The target is an HTH lysR-type domain-containing protein from Clostridia.

Target sequence: MYNLKYKIWLDNDGKVFGQGPYELLVRVKEKGSLSEAAKSMDMSYNKAFNLIKNIEGRLGFSLIKSKTGGVGGGFSLLTDDAENLLQTYAKFYKECEEALNNIFNKYFT

Starting binder sequence: GEEAARRILDGFVAGFERALEAPDEREFYRRMDRVNPRAHERVAREIPPEDEALREEVLRLIDEIDKHPEPDFRRAQALRQ

The two are predicted to dock like this:
Amino acid sequence: MYNLKYKIWLDNDGKVFGQGPYELLVRVKEKGSLSEAAKSMDMSYNKAFNLIKNIEGRLGFSLIKSKTGGVGGGFSLLTDDAENLLQTYAKFYKECEEALNNIFNKYFT
Amino acid sequence: GEEAARRILDGFVAGFERALEAPDEREFYRRMDRVNPRAHERVAREIPPEDEALREEVLRLIDEIDKHPEPDFRRAQALRQ
């Protein structure tokens, strides 16, 4: 019995978004904290921050906002654009998953 | 310069030590969500972009502190006394 494995990401002359950034943002939403989200993924705050800023630059919109605008954020919130991106990506990924499983089952089960 | 880097690191260490005084993990991370962004903003503001090596070194040292190997906040607080 074979198992289907694959990776999917959005690319525009380099990776723009994918499962890793998706998971990080989901954890930020759940925890309200970029520091805690990063720690839960065994990732430094600096690495998580740079990942988000790089993606924001490629997307052209912000993903995370701090409560106090950078003077001393007590928590991290997703922007509305980030919420929409997460919802869209989740639906996209689920439809891809279903389609790939259907094709896989047609040929290998 | 290096004086700005030292002041940024001193500020991060002081903030990190005060975050370790938190009564639980939730409050620790709320405090770190003030400490971490401030350090990043100070690096961008106080170290010229032409001095990329110094910026990277400061952020590397912050990463070393942030990855402290002790998982128990109360044990870490006791050991720092």
């Amino acid at each position: 019995m074979y198992n289907l494995k694959y990776k999917i990401w959005l690319d525009n002359d380099g990776k723009v978004f994918g499962q890793g950034p998706y998971e990080l943002l989901v954890r930020v939403k759940e925890k309200g904290s970029l520091s805690e989200a990063a720690k839960s993924m065994d990732m430094s705050y600096n690495k998580a921050f740079n990942l988000i800023k790089n993606i924001e630059g490629r997307l052209g919109f912000s993903l995370i906002k701090s409560k106090t605008g950078g003077v001393g954020g007590g928590f991290s919130l997703l922007t509305d654009d980030a919420e929409n991106l997460l919802q869209t990506y989740a639906k996209f990924y689920k439809e891809c998953e279903e389609a790939l499983n259907n094709i896989f089952n047609k040929y290998f089960t | 310069g290096e004086e700005a880097a030292r002041r940024i690191l001193d500020g991060f260490v002081a903030g990190f030590e005060r975050a370790l005084e938190a009564p639980d993990e939730r409050e620790f991370y709320r405090r770190m969500d003030r400490v971490n962004p401030r350090a990043h903003e100070r690096v961008a503001r106080e170290i010229p972009p032409e001095d990329e090596a110094l910026r990277e070194e400061v952020l590397r040292l912050i990463d070393e502190i942030d990855k402290h190997p002790e998982p128990d906040f109360r044990r870490a607080q006791a050991l720092r006394q």

All structures and binding effects described here are computed predictions, not measurements.

## Step 1

The starting binder receives Y to F at position 29, E to L at position 41 and L to Y at position 59, and ranks far worse. Binder Y29 rests against target S35, E36 and K39, whereas L59 only grazes target N46 and E41 has no stable contact. The variant cannot be placed reliably on the target. Losing the tyrosine hydroxyl beside a polar patch may matter, but that mutation is not tested alone.

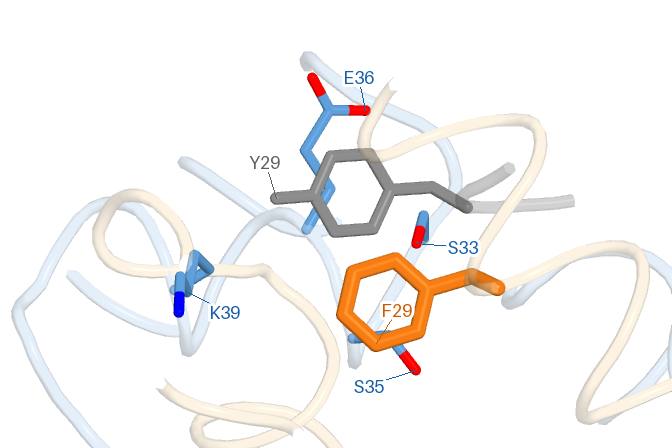
Y to F at position 29, overlaid on the earlier pose, with the old side chain gray, the new one orange and target S35, E36 and K39 blue. Here and below, any dashes link polar atoms that lie close in one sampled model; a bond that most other predictions lack is treated as absent in the text.

## Step 2

The mutations are Y to K at position 29, R to V at 30, E to S at 41 and D to S at 66. The calculation strongly disfavors them and finds no dependable binding mode. Of the replaced residues, only Y29 makes substantial contact. Lysine removes its ring and brings a positive charge near target K39, which may contribute.

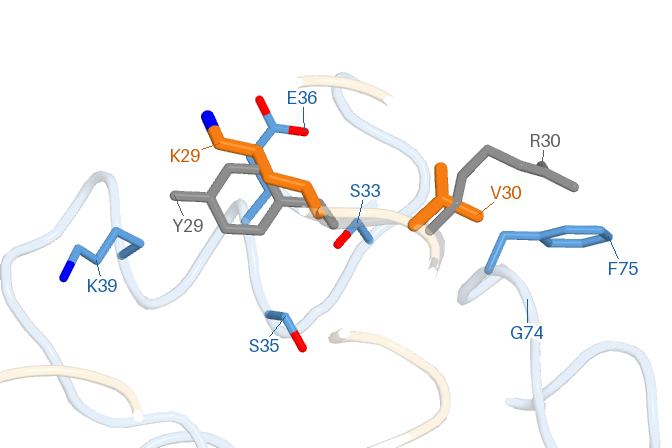
Y to K at position 29 and R to V at 30, overlaid on the earlier pose near target E36, K39 and F75.

## Step 3

With G to D at position 1, Y to N at 29, D to E at 33 and N to F at 36, the design ranks far worse. Binder D33 originally hydrogen-bonds to target S33 and S35, including the S35 backbone, and binder Y29 and N36 also engage S35. Changing these neighbors together plausibly explains why no clear pose remains.

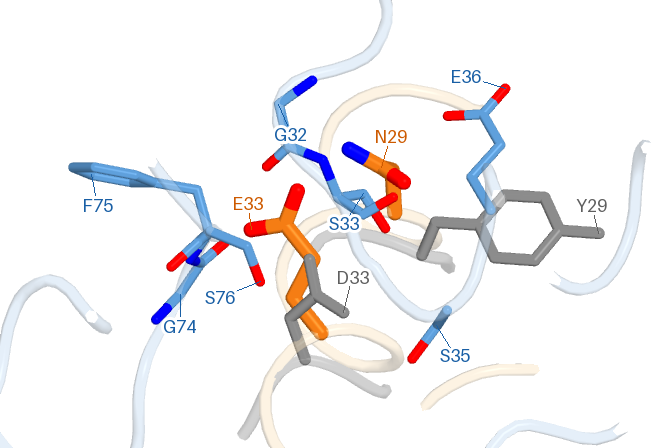
D to E at position 33 and Y to N at 29, overlaid on the earlier pose near target S33, S35 and E36.

## Step 4

A single mutation, N to I at position 36, is strongly disfavored. Binder N36 hydrogen-bonds to target S35 and lies against target Y45, while the variant has no reliable placement. Isoleucine cannot make that side-chain bond, and its branched shape may offer too little packing in return.

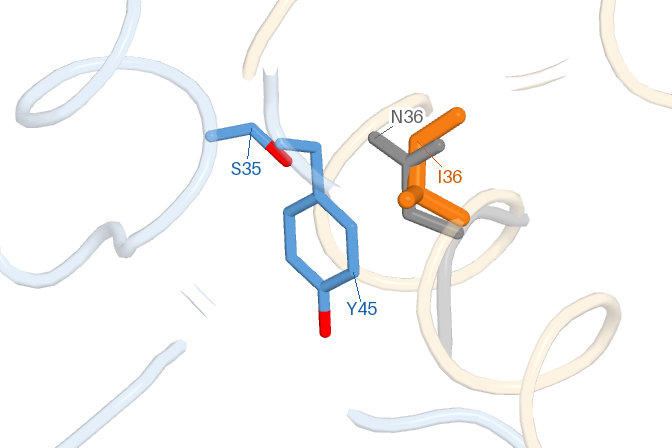
N to I at position 36, overlaid on the earlier pose beside target S35 and Y45.

## Step 5

Combining R to E at position 30, E to Q at 41 and K to P at 67 gives a design that ranks worse. Its pose is uncertain, and the old contacts explain little: binder R30 brushes target G73 to F75, and binder K67 brushes target K39. Proline may instead disturb the binder's third helix.

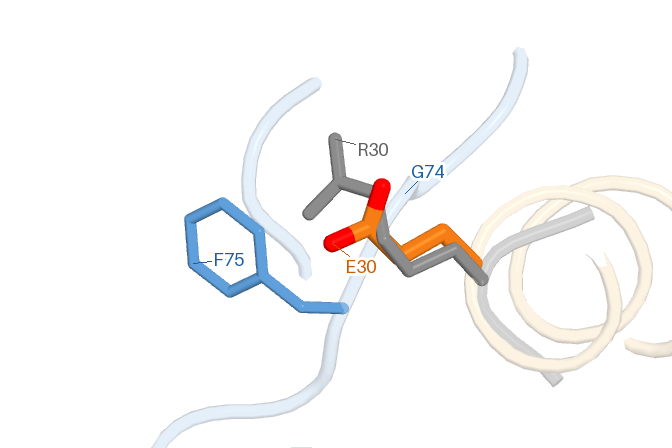
R to E at position 30, overlaid on the earlier pose near target G74 and F75.

## Step 6

This step introduces Y to I at position 29, R to V at 34, P to D at 37 and D to K at 63, and ranks far worse. All are interface positions. Besides the Y29 contacts, binder R34 meets target G72 and G73, P37 meets target Y45, and D63 hydrogen-bonds to target N46. No convincing complex is predicted, and the loss cannot be assigned to one mutation.

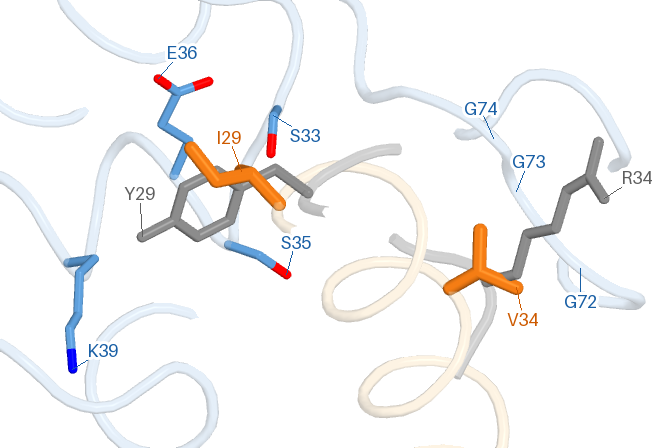
Y to I at position 29 and R to V at 34, overlaid on the earlier pose near target E36, K39, G72 and G73.

## Step 7

G to A at position 11, R to E at 18, D to E at 63 and I to Y at 65 are together strongly disfavored. Of the original residues, only D63 contacts the target steadily, at N46, and the variant has no dependable pose. Glutamate may be too long to keep that hydrogen bond, although the other mutations could affect the binder's fold.

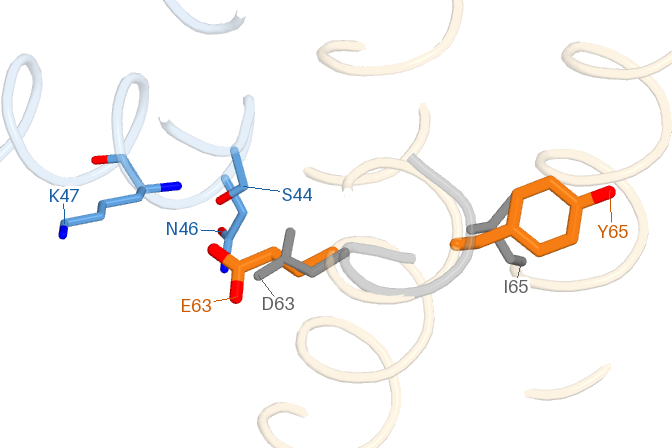
D to E at position 63 and I to Y at 65, overlaid on the earlier pose near target S44, N46 and K47.

## Step 8

The variant carrying R to N at position 30, M to L at 32, D to M at 33 and E to Q at 41 ranks far worse. Its placement is unresolved. Methionine cannot reproduce the hydrogen bonds from binder D33 to target S33 and S35, a likely cause given that the other replaced residues make little or no contact.

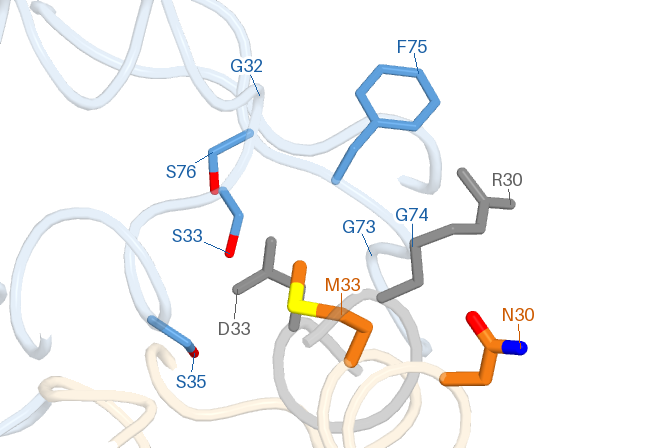
D to M at position 33 and R to N at 30, overlaid on the earlier pose near target S33, S35 and G74.

## Step 9

The mutations are Y to S at position 29, D to E at 33, N to G at 36 and E to D at 41. The result ranks far worse, so the starting sequence remains the working design. As in step 3, the binder residues around target S35 change together and no trustworthy pose emerges. Serine and glycine offer less packing surface, and glycine may also loosen the second helix.

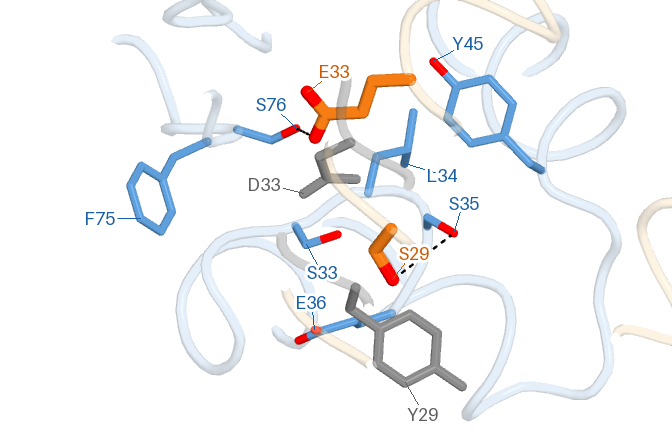
D to E at position 33 and Y to S at 29, with target S33, S35 and E36.

## Step 10

With R to G at position 34, N to F at 36 and P to L at 37, the variant ranks far better and becomes the working design. Binder F36 gives up the hydrogen bond to target S35 but keeps contact with target Y45, now through an aromatic ring. Where P37 met Y45, L37 lies against target S66, K67 and T68. G34 only skims the target loop on which R34 rested.

The larger nonpolar side chains may cover this surface better, and removing proline may regularize the second helix, but no mutation is isolated. F36 also appears in the disfavored step 3, so it does not guarantee a gain.

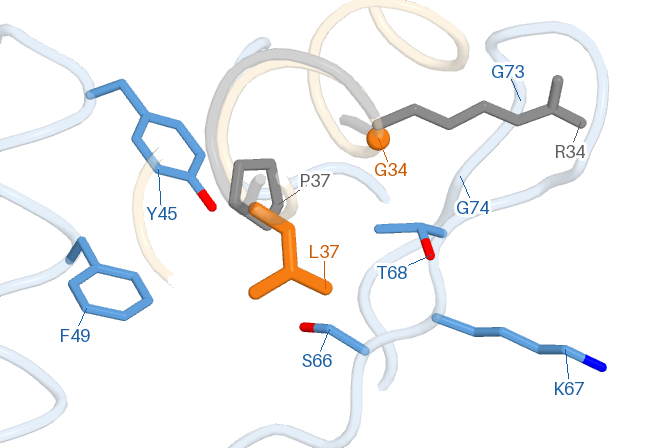
P to L at position 37 and R to G at 34, with target Y45, S66, K67, T68 and G73.

## Step 11

R to E at position 38 leaves the ranking about the same and is not carried forward. Binder R38 hydrogen-bonds to the backbone of target G69, whereas E38 only grazes target T68. Meanwhile, binder D33 gains a bond to the backbone of target S76. The G69 bond seems either dispensable or offset by that gain.

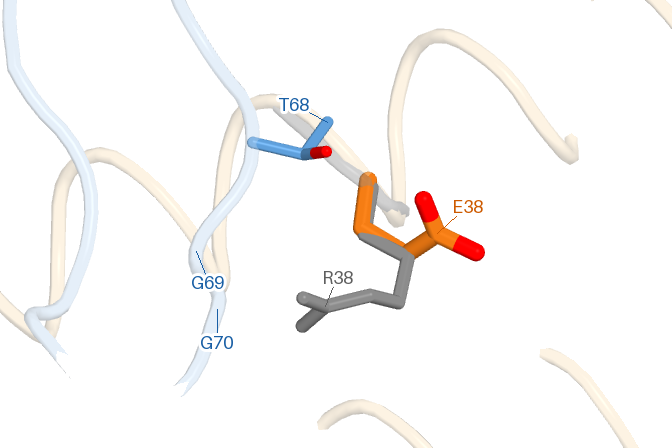
R to E at position 38, with target T68, G69 and G70.

## Step 12

L to F at position 59 is favored by the calculation and joins the working design. This third-helix residue keeps its backbone hydrogen bond to target N46 but loses its packing there. The gains appear at binder D66, which forms a salt bridge and a backbone hydrogen bond with target K39 and also bonds to the backbone of target Y45. Phenylalanine may therefore act indirectly, by adjusting how the helix sits.

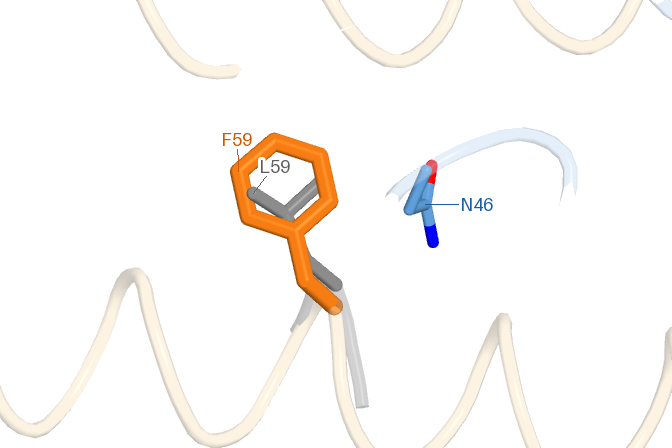
L to F at position 59, beside target N46.

## Step 13

Introducing D to Y at position 33, D to H at 63 and P to W at 71 makes the design rank far worse. In the working design, D33 hydrogen-bonds to target S33 and S76 and to the backbone of target L34 and S35, while D63 bonds to target N46. The variant has no reliable pose. Rings probably fit poorly where these short carboxylates sit, although their effects are not separated.

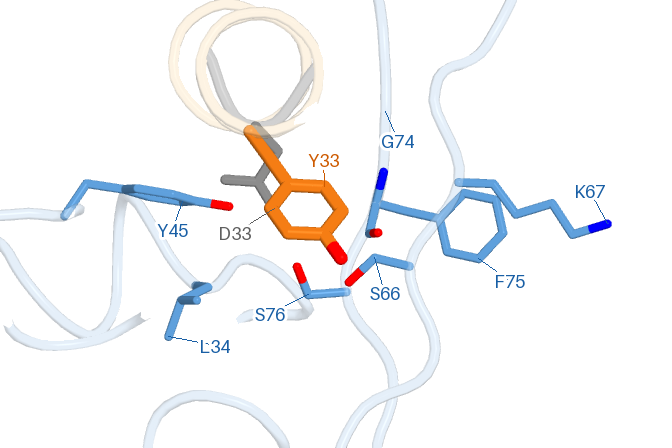
D to Y at position 33, overlaid on the earlier pose near target L34, G74, F75 and S76.

## Step 14

The mutations are E to A at position 27, R to D at 30, D to E at 66 and P to S at 71. The design ranks better, and all are carried forward. Binder E66 loses the bonds to target K39, keeps the bond to the target Y45 backbone and adds contact with target S44. D30 lacks the backbone bond that R30 made with target G74, and positions 27 and 71 still make no stable contact.

Elsewhere, binder R26 gains a hydrogen bond to the backbone of target K31, and the Y29 backbone gains one to target S35. Binder D33 trades its bond to target S76 for one to S35, and L37 leaves target S66 and K67. The benefit may come from this resettling of the second helix, with no single mutation demonstrably responsible.

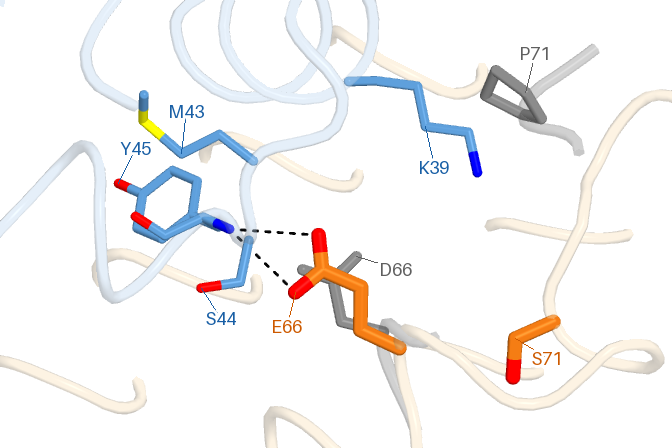
D to E at position 66 and P to S at 71, with target K39, S44 and Y45.

## Step 15

D to N at position 33, F to Y at 36, L to G at 37 and H to L at 40 are strongly disfavored as a set. They alter much of the second helix's binding face, and the pose becomes uncertain. Asparagine removes the charge from the D33 network, and tyrosine adds a hydroxyl where F36 meets target S35 and Y45. Glycine removes the side chain lying on target G74 and F75, and leucine cannot make the hydrogen bond from H40 to target N46. Any of these could contribute.

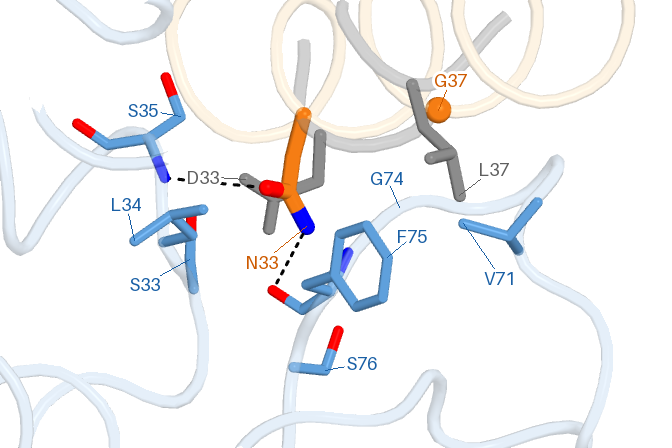
D to N at position 33 and L to G at 37, with target S33, S35, G74 and F75.

## Step 16

With R to Q at position 38, F to I at 59 and E to M at 66, the design ranks far worse. Binder I59 keeps the backbone bond to target N46 and adds packing there, but M66 loses the contacts with target S44 and Y45. Q38 loses only a glancing contact with target G72.

Although binder E70 now meets target K39, Y29 loses its bond to target S35, F36 leaves that serine, and H40 leaves target Y45. As in step 12, packing by residue 59 on N46 does not track the outcome, suggesting that polar anchoring by residue 66 matters more.

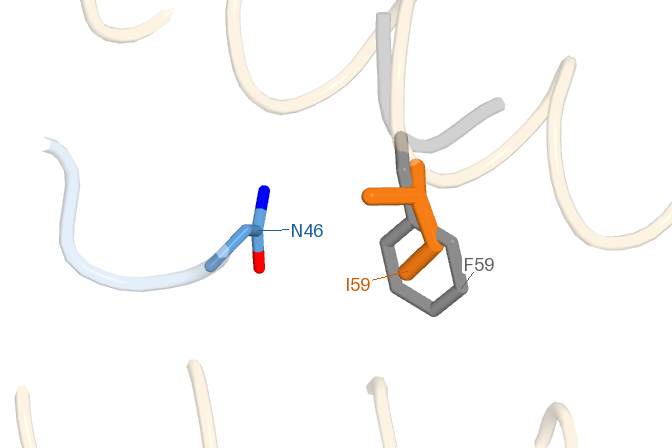
F to I at position 59, beside target N46.

## Step 17

This step combines M to L at position 32, D to E at 33, F to I at 36 and I to V at 62. The calculation strongly disfavors it and yields no dependable complex. Binder M32 and I62 contact the target only lightly, so positions 33 and 36 are the likelier causes. Glutamate may overreach the site formed by target S33, L34 and S35, and isoleucine removes the ring against target Y45.

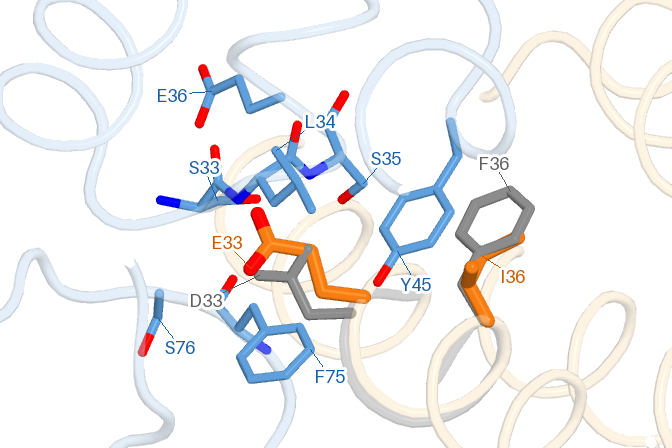
D to E at position 33 and F to I at 36, overlaid on the earlier pose near target S33, S35 and Y45.

## Final design

The best design is that of step 14, which also carries the mutations of steps 10 and 12. It ranks far better than the start, and its interface is predicted with confidence.

Final binder sequence: GEEAARRILDGFVAGFERALEAPDERAFYDRMDGVFLRAHERVAREIPPEDEALREEVFRLIDEIEKHPESDFRRAQALRQ

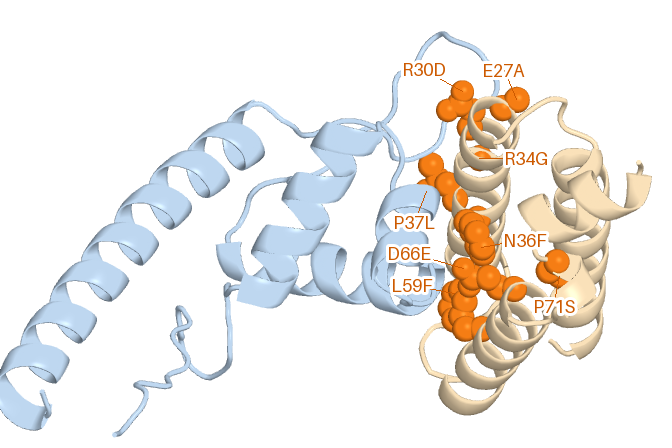
The whole final complex, with the target pale blue, the binder pale orange and side chains that differ from the start as orange spheres.

## What the predictions favor

On the binder's second helix, the predictions favor a short carboxylate, D33, bonded to the hydroxyls and backbone of target S33 to S35. Larger side chains surround it: Y29 on target S35, E36 and K39, aromatic F36 on target S35 and Y45, and nonpolar L37 on target G74 and F75. At one end, binder R26 forms a salt bridge with target E36. At the other, the polar ring of H40 contacts target Y45 and F49 and bonds to N46.

On the third helix, they favor phenylalanine over leucine at position 59, together with acidic hydrogen-bond acceptors: D63 for target N46, and D or E at 66 for the target Y45 backbone.

The calculation disfavors isoleucine at position 36 and every variant that replaces Y29, D33 or D63, even conservatively. Those three residues change only alongside others, so the case for keeping each is an inference. The same caution applies to avoiding methionine at binder position 66 and proline at 67.